Interviewer: The target is ribosomal RNA large subunit methyltransferase H from Candidatus Glassbacteria: MFYRNPVEKFRLLSAQEQAGRGRSDVEIVIVCVGRVRENNLTALCHDYAGRIERCGHAVKVIEVKEEPGGRPDDLVVGRESARLAERIPAGAWTVAMDLRGQVMTSRKFAAGFGRLVERGTRSVCFLIGGPLGLSADLLASCRQRLALSRMTLTHEMARLLLLEQLYRANTIIRGEPYHK

The starting design is a 67-residue minibinder: SGEAARALRFLIEFFRRAAREEGPEAAAQLAEPLRDIARRLYSALGPVSREQFEAFEREIDRIEREQ

Predicted structure:
């Protein structure tokens, strides 16, 4: 059985996207516990990632392994959080995806992302935990905590919605008619 | 296809749960993202028929009105 290849590296970026990496682009890194197994969800995630890249930002999705079931919760959370942390790019602006984080409108999210781009931020790293969430230590170390919804999201839905919101944010920044 | 229909039913059930458990403001924030996701399945990726997409849109509308 072949698993989906989870990672697009910088070298896979188009020449246009690489040329746009100066002051007006960032690398978006999404590090996730687990894999998206449903084919349509996988295709959707790739579709939104490609659309974000056509807006000038590299997108890289990294999947780390889930901890096996039947283990104490704090061990699972700790090990999964450690695996996520190992993949954070040096110097990245870190955003923990957490249902207790800040909920914001798409316009506020776009404004915040735009400020990171304007400051010359090299990479923004979003962290999506498994079913038990992220460790307290990892949450405390992140620059930002963001909630897509107060409802518990599966990691698959969290990834899909994050990619859609990132695309939506870029359409707002660019003045495109996608967002009402 | 059967996968496409299942994906749309998953999105509808997700939205219904959000409306029920988190209330109308949370559901309202998800409605447009979910409509666009379904539109991509219909218009860009191809597995969803026009009829399935329109049924999806009517169901999202129905759930919102029930709030």
């Amino acid at each position: 059985m072949f698993y989906r290849n989870p990672v697009e590296k910088f070298r896979l970026l188009s020449a246009q996207e690489q040329a746009g990496r100066g002051r007006s682009d960032v690398e978006i890194v999404i590090v996730c516990v687990g894999r998206v197994r449903e084919n349509n969800l996988t295709a959707l995630c790739h579709d939104y990632a490609g659309r974000i890249e056509r807006c000038g930002h590299a997108v890289k999705v990294i999947e780390v392994k889930e901890e096996p079931g039947g283990r104490p919760d704090d061990l699972v959370v700790g090990r999964e959080s450690a695996r996520l942390a190992e993949r954070i790019p040096a110097g990245a602006w870190t955003v923990a995806m957490d249902l207790r984080g800040q909920v914001m409108t798409s316009r506020k999210f776009a404004a915040g992302f735009g400020r990171l781009v304007e400051r010359g931020t090299r990479s923004v790293c979003f962290l999506i935990g498994g079913p038990l969430g992220l460790s307290a230590d990892l949450l405390a170390s992140c620059r930002q905590r963001l909630a897509l919804s107060r409802m518990t999201l599966t990691h698959e839905m969290a990834r899909l919605l994050l990619l859609e919101q990132l695309y939506r944010a870029n359409t707002i920044i660019r003045g495109e008619p996608y967002h009402k | 296809s059967g996968e496409a229909a299942r994906a749309l039913r998953f999105l509808i059930e997700f939205f219904r749960r959000a409306a029920r458990e988190e209330g109308p403001e949370a559901a309202a924030q998800l409605a447009e993202p979910l409509r666009d996701i379904a539109r991509r399945l219909y218009s860009a990726l191809g597995p969803v028929s026009r009829e399935q997409f329109e049924a999806f849109e009517r169901e999202i509308d129905r759930i919102e009105r029930e709030q």

Where does it sit?

Designer: Two binder helices cover a hydrophobic patch that includes the target's Leu44, Met151, Met157, Leu160 and Leu161, bordered by its polar Asn40, Tyr48, Glu164 and Tyr178. All structures and binding effects here are computed, not measured. Each design is compared with the best so far, the template.

Interviewer: After swapping the binder's Ala4 to Thr and Glu22 to Gln, how well does it bind?

Designer: Probably far less well, the prediction says, so the template stays. Position 4 only grazes the target's Asn40 either way. In the binder's loop, Gln22 still rests on target Arg150 and Met151 but loses the hydrogen bond to the Met151 backbone. Binder Ile37 also loses its backbone bond to target Tyr48. Either loss may contribute.

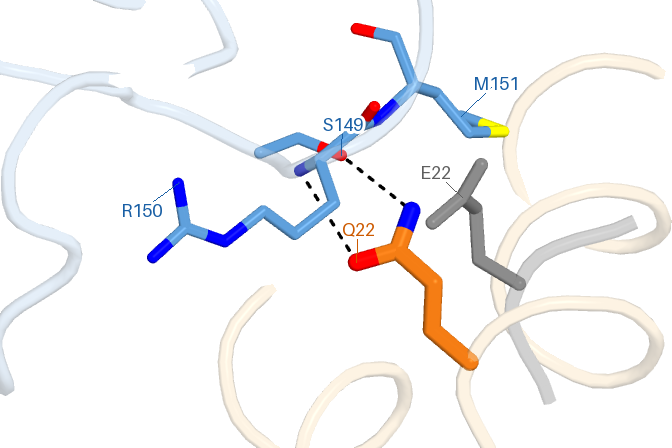
Glu22 to Gln beside Ser149, Arg150 and Met151, with the old side chain gray, the new orange and target residues blue. In every panel, a dashed line is a polar contact in that particular model; only those that persist from model to model count as bonds in the text.

Interviewer: If Asp36 to Ser and Ile37 to Met are the only differences, does binding remain the same?

Designer: No, it is predicted to increase, and this becomes the template. On the second helix, Ser36 keeps the hydrogen bonds to target Tyr48 and Tyr178 while removing a negative charge near target Glu164. The longer, flexible Met37 keeps isoleucine's contacts and also reaches the target's Met157, Leu161 and Glu164. Less repulsion, fuller packing or both could explain the gain.

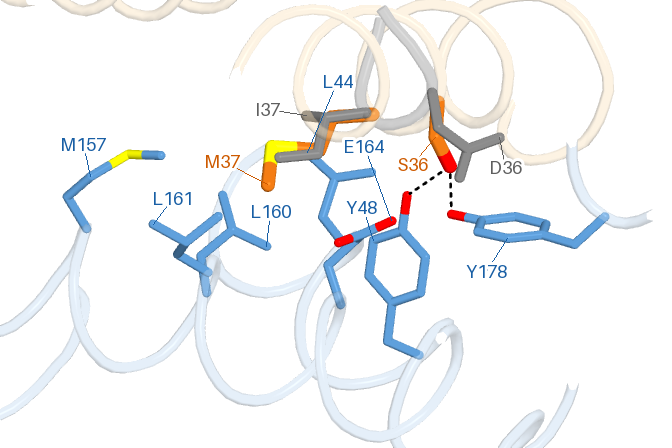
Ile37 to Met and Asp36 to Ser among target Tyr48, Met157, Leu161, Glu164 and Tyr178.

Interviewer: Explain what Glu21 to Pro and Pro47 to Ala do to binding.

Designer: They leave predicted binding about unchanged, and neither is kept. Pro21 gives up contact with target Met151, apparently at little cost, while loop position 47 still just brushes target Asn40.

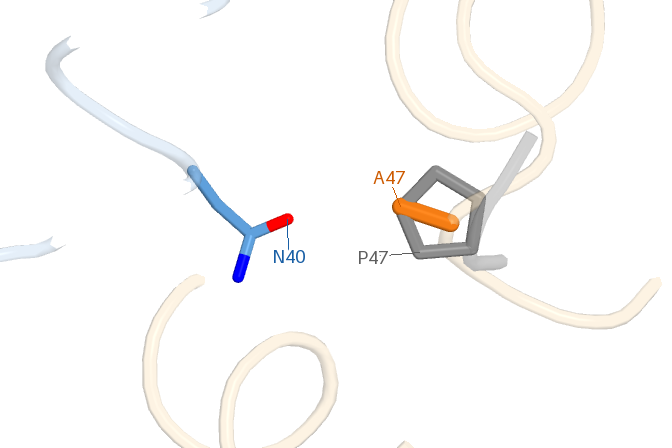
Pro47 to Ala near target Asn40.

Interviewer: Describe the change in predicted affinity from Leu30 to Phe and Pro33 to Val.

Designer: It holds roughly steady, so the template stands. The larger Phe30 touches target Ser149 as well as Leu161. Val33 loses contact with target Arg168, which now forms a salt bridge with binder Glu32, while binder Glu22 loses its bonds to the target backbone. Gains and losses may cancel.

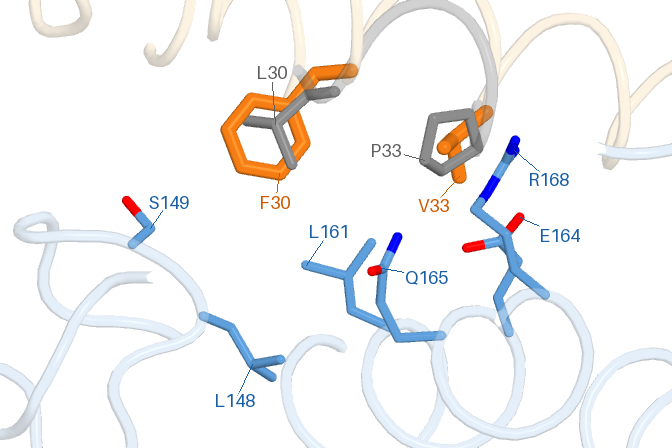
Pro33 to Val and Leu30 to Phe near target Ser149, Leu161, Glu164 and Arg168.

Interviewer: After Glu3 to Ile and Met37 to Glu, how well does the design bind?

Designer: It is expected to bind far less well, and both swaps are dropped. No reliable pose emerges, so I can only infer a cause: Met37 lies among hydrophobic target residues and beside the target's Glu164, an unfavorable place for a negative charge.

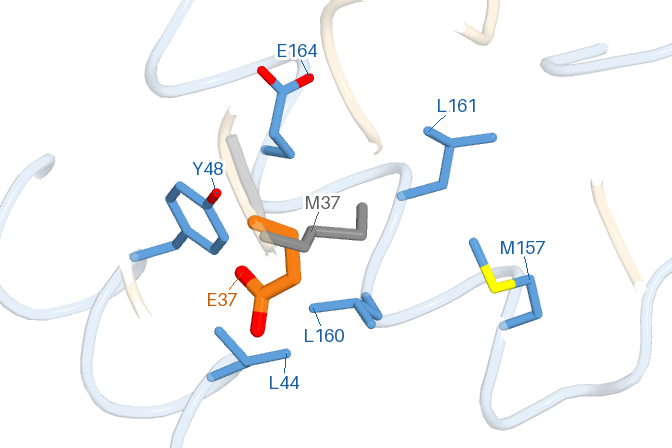
Met37 to Glu, laid onto the template's pose, among target Leu44, Met157, Leu160 and Glu164.

Interviewer: With only Phe14 to His and Met37 to Gln, does binding stay the same?

Designer: No, predicted binding decreases sharply, and the template stays. The binder cannot be placed with confidence. In the template, Phe14 on the first helix lies against target Met151, Leu153 and Met157, so both swaps put polar groups where nonpolar packing is probably needed.

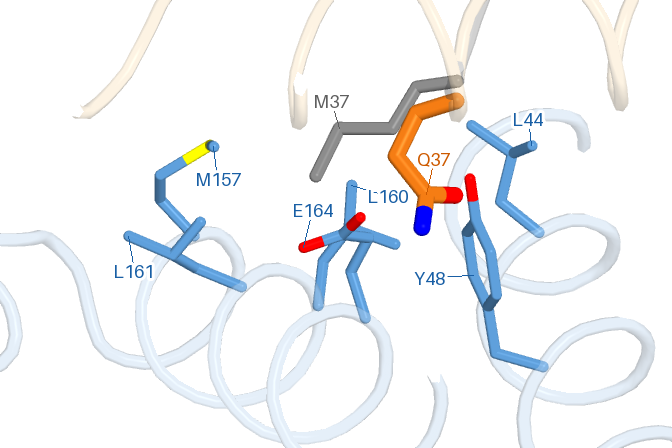
Met37 to Gln, laid onto the template's pose, among target Tyr48, Met157, Leu160 and Leu161.

Interviewer: What do Ala7 to Gly and Leu45 to Thr do to binding?

Designer: They greatly impair predicted binding and are discarded. Gly7 lacks the methyl group that rests on target Asn40, and glycine may also loosen the helix. The shorter, polar Thr45 loses leucine's hold on the target's Ala43, Leu44 and Asp47.

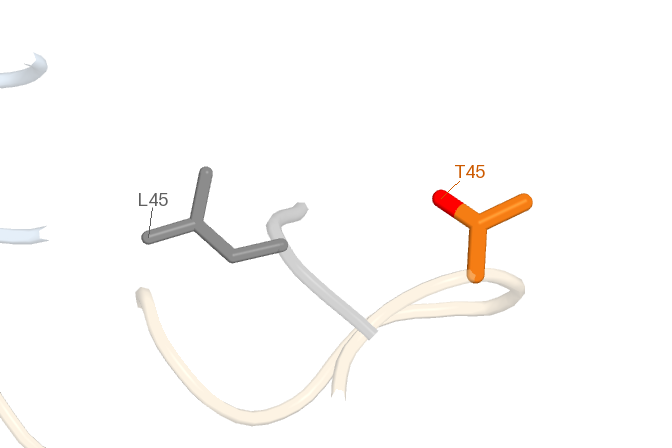
Leu45 to Thr, with the old binder laid onto the new pose and no target residue near enough to draw.

Interviewer: How does predicted affinity change with Phe14 to Tyr and Glu32 to His?

Designer: It falls steeply, so neither is kept. Tyr14 gains a hydrogen bond to the backbone of target Thr154 but leaves target Met151, and binder Glu22 loses its bond to target Ser149. His32 meets target Lys180. Accommodating the hydroxyl may disturb the surrounding fit, though His32 could share the blame.

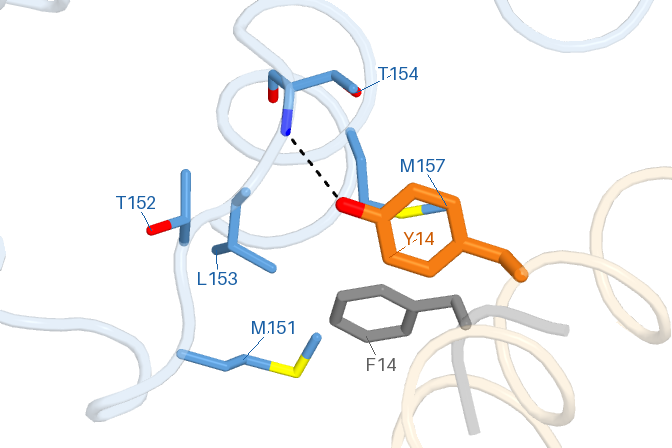
Phe14 to Tyr beside target Met151, Leu153, Thr154 and Met157.

Interviewer: After Phe10 to Val and Ser36 to Leu, how well does it bind?

Designer: Probably about as well as before, by the prediction, and the template stands. Val10 reaches target Leu41 and Met157 just as the ring does. Leu36 gives up serine's hydrogen bonds but still leans on target Tyr178, suggesting those bonds are dispensable.

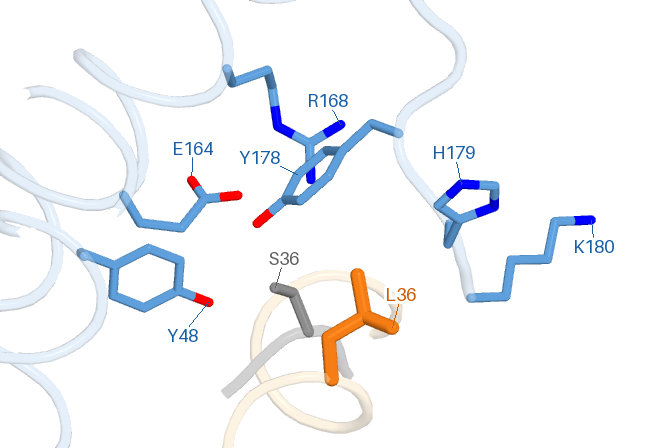
Ser36 to Leu near target Tyr48, Glu164, Arg168 and Tyr178.

Interviewer: If Glu3 to Arg and Met37 to Lys are the only differences, is binding the same?

Designer: No, it is predicted to decrease greatly, and both are dropped. There is no trustworthy pose to inspect. Lysine could in principle pair with target Glu164, but burying its charge in the hydrophobic patch probably costs more. Arg3 may also contribute.

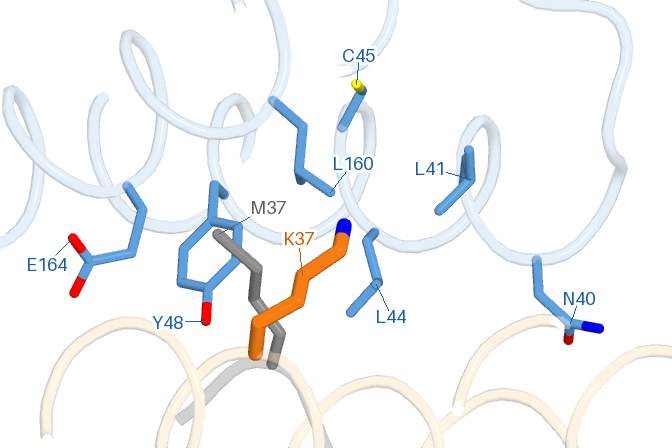
Met37 to Lys, laid onto the template's pose, near target Leu41, Leu44, Tyr48, Leu160 and Glu164.

Interviewer: Explain what Glu22 to Leu and Leu34 to Phe do.

Designer: They impair predicted binding, so the template stays. Leu22 still touches target Arg150 and Met151, but its side chain cannot hydrogen-bond to their backbone or to target Ser149. Phe34 gains contact with target Met157 and Leu161, yet binder Met37 loses Met157, so the ring may partly displace existing packing.

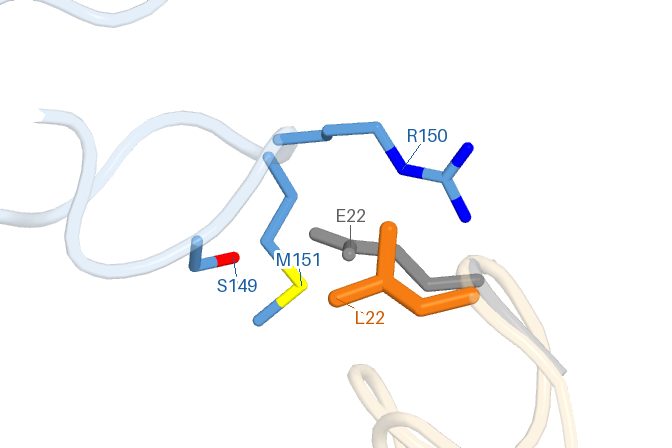
Glu22 to Leu beside target Ser149, Arg150 and Met151.

Interviewer: Describe the change in predicted affinity from Leu11 to Phe and Pro33 to Ser.

Designer: It rises, and this design becomes the template. Leu11 has no consistent contact, whereas the larger Phe11 reaches the target's Leu41, Leu44, Met157 and Leu160. Ser33 adds hydrogen bonds to target Glu164 and Gln165 that proline's side chain cannot make, and binder Gln29 gains a bond to the target's Met104 backbone. Both swaps suit their surroundings, so I cannot divide the credit.

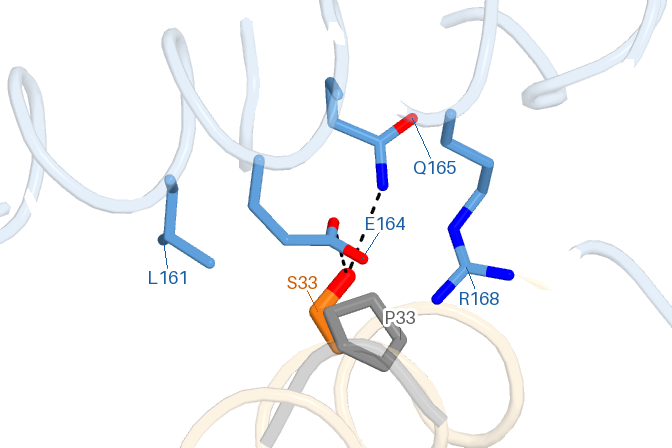
Pro33 to Ser near target Leu161, Glu164, Gln165 and Arg168.

Interviewer: After Ala18 to Val and Leu45 to Ile, how well does it bind?

Designer: It is expected to bind about as well, and neither is kept. Val18 stays on target Met151, and Ile45 on target Ala43, Leu44 and Asp47. Similar hydrophobic side chains seem to do the same jobs.

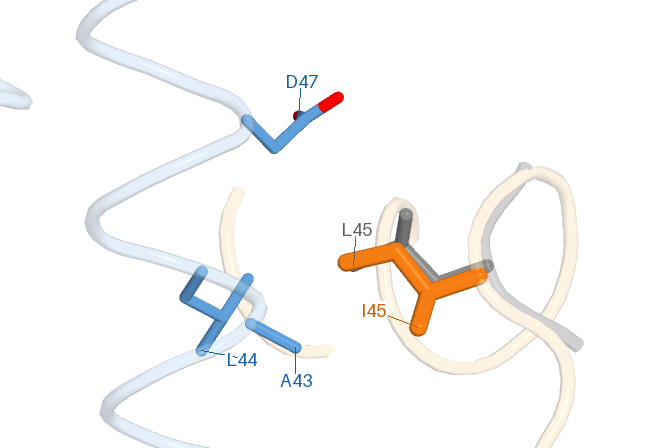
Leu45 to Ile beside target Ala43, Leu44 and Asp47.

Interviewer: With just Glu3 to Ile and Glu22 to Leu, does binding remain the same?

Designer: No, computed binding decreases sharply, and the template stands. Ile3 loses the hydrogen bonds to target Asn39 and Asn40, and Leu22 those to target Ser149 and the Arg150 backbone. Losing polar anchors at both ends of the first helix apparently outweighs removing a like charge near target Glu38.

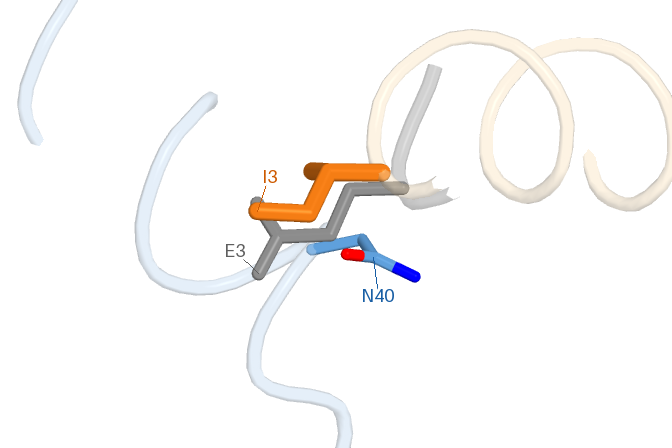
Glu3 to Ile near target Asn40, with the old binder laid onto the new pose.

Interviewer: What do Ser33 to Ile and Ser36 to Asp do to binding?

Designer: They impair predicted binding and are discarded. Ile33 touches target Glu164 but loses the bonds to it and to target Gln165. Asp36 loses the bonds to target Arg168 and Tyr178, perhaps because Glu164 repels it.

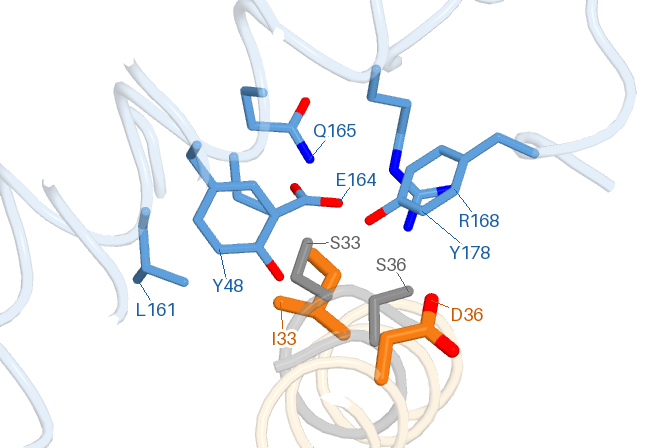
Ser33 to Ile and Ser36 to Asp near target Glu164, Gln165, Arg168 and Tyr178.

Interviewer: How does predicted affinity respond to Gln29 to Glu and Arg40 to Leu?

Designer: It holds about steady, so the template stays. Glu29 keeps its bonds to target Ser106 but not to target Met104. Leu40 gives up a salt bridge with target Asp47, possibly compensating by resting on target Leu44 and Tyr48 and removing a positive charge near target Arg51.

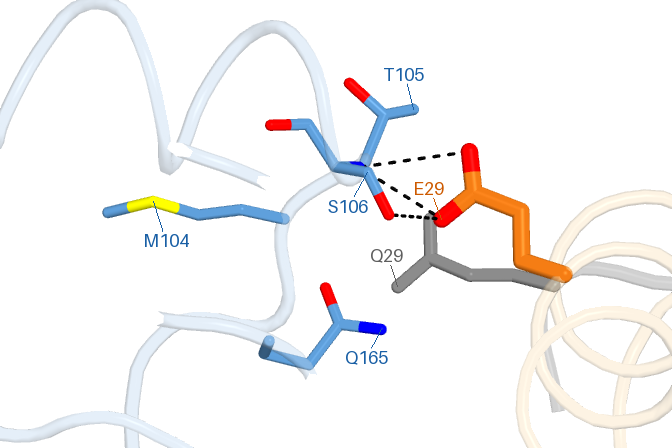
Gln29 to Glu beside target Met104, Thr105, Ser106 and Gln165.

Interviewer: After Phe14 to Leu and Pro47 to Arg, how well does it bind?

Designer: Probably better, the prediction says, and both are kept. Leu14 loses target Leu161 but retains the target's Met151, Leu153 and Met157, and binder Met37 regains Met157. The long Arg47 hydrogen-bonds to target Asn40, which proline hardly reaches. Either the new bond or the adjusted packing could be responsible.

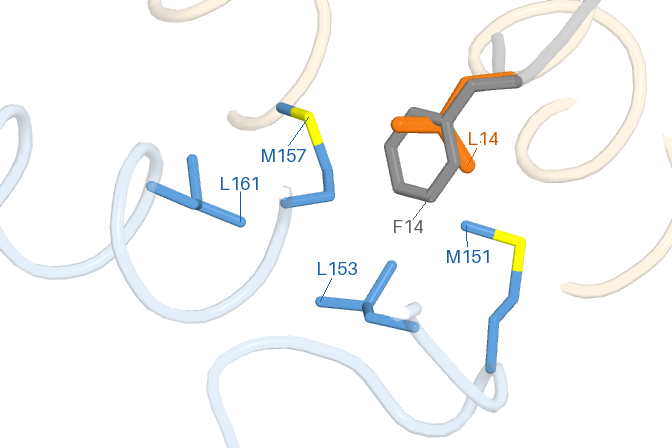
Phe14 to Leu among target Met151, Leu153, Met157 and Leu161.

Interviewer: Which design is best overall?

Designer: That one, with a confidently modelled interface and far better predicted binding than the start. It carries Leu11 to Phe, Phe14 to Leu, Pro33 to Ser, Asp36 to Ser, Ile37 to Met and Pro47 to Arg: SGEAARALRFFIELFRRAAREEGPEAAAQLAESLRSMARRLYSALGRVSREQFEAFEREIDRIEREQ

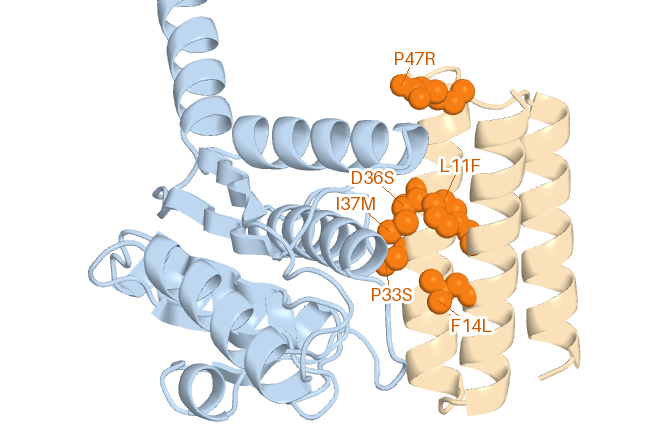
The final complex, with the target pale blue, the binder pale orange and side chains that differ from the start as orange spheres.

Interviewer: What does this target want from a binder?

Designer: The swaps come in pairs, so individual roles are inferred. The predictions favor a hydrophobic center on the binder: Phe11, Leu14 and Met37 over the patch around target Met157, with leucine or isoleucine at 45. Around it they favor hydrogen bonds, from Glu3 to target Asn39, Glu22 to target Ser149, Ser33 to target Glu164 and Gln165, and perhaps Arg47 to target Asn40, along with an uncharged residue at 36. Binder positions 10, 18, 29 and 40 appear more forgiving.

The predictions disfavor designs with polar or charged residues at 37, histidine or tyrosine at 14, aspartate at 36, a replacement for either Glu3 or Glu22, or smaller side chains at 7 and 45 together.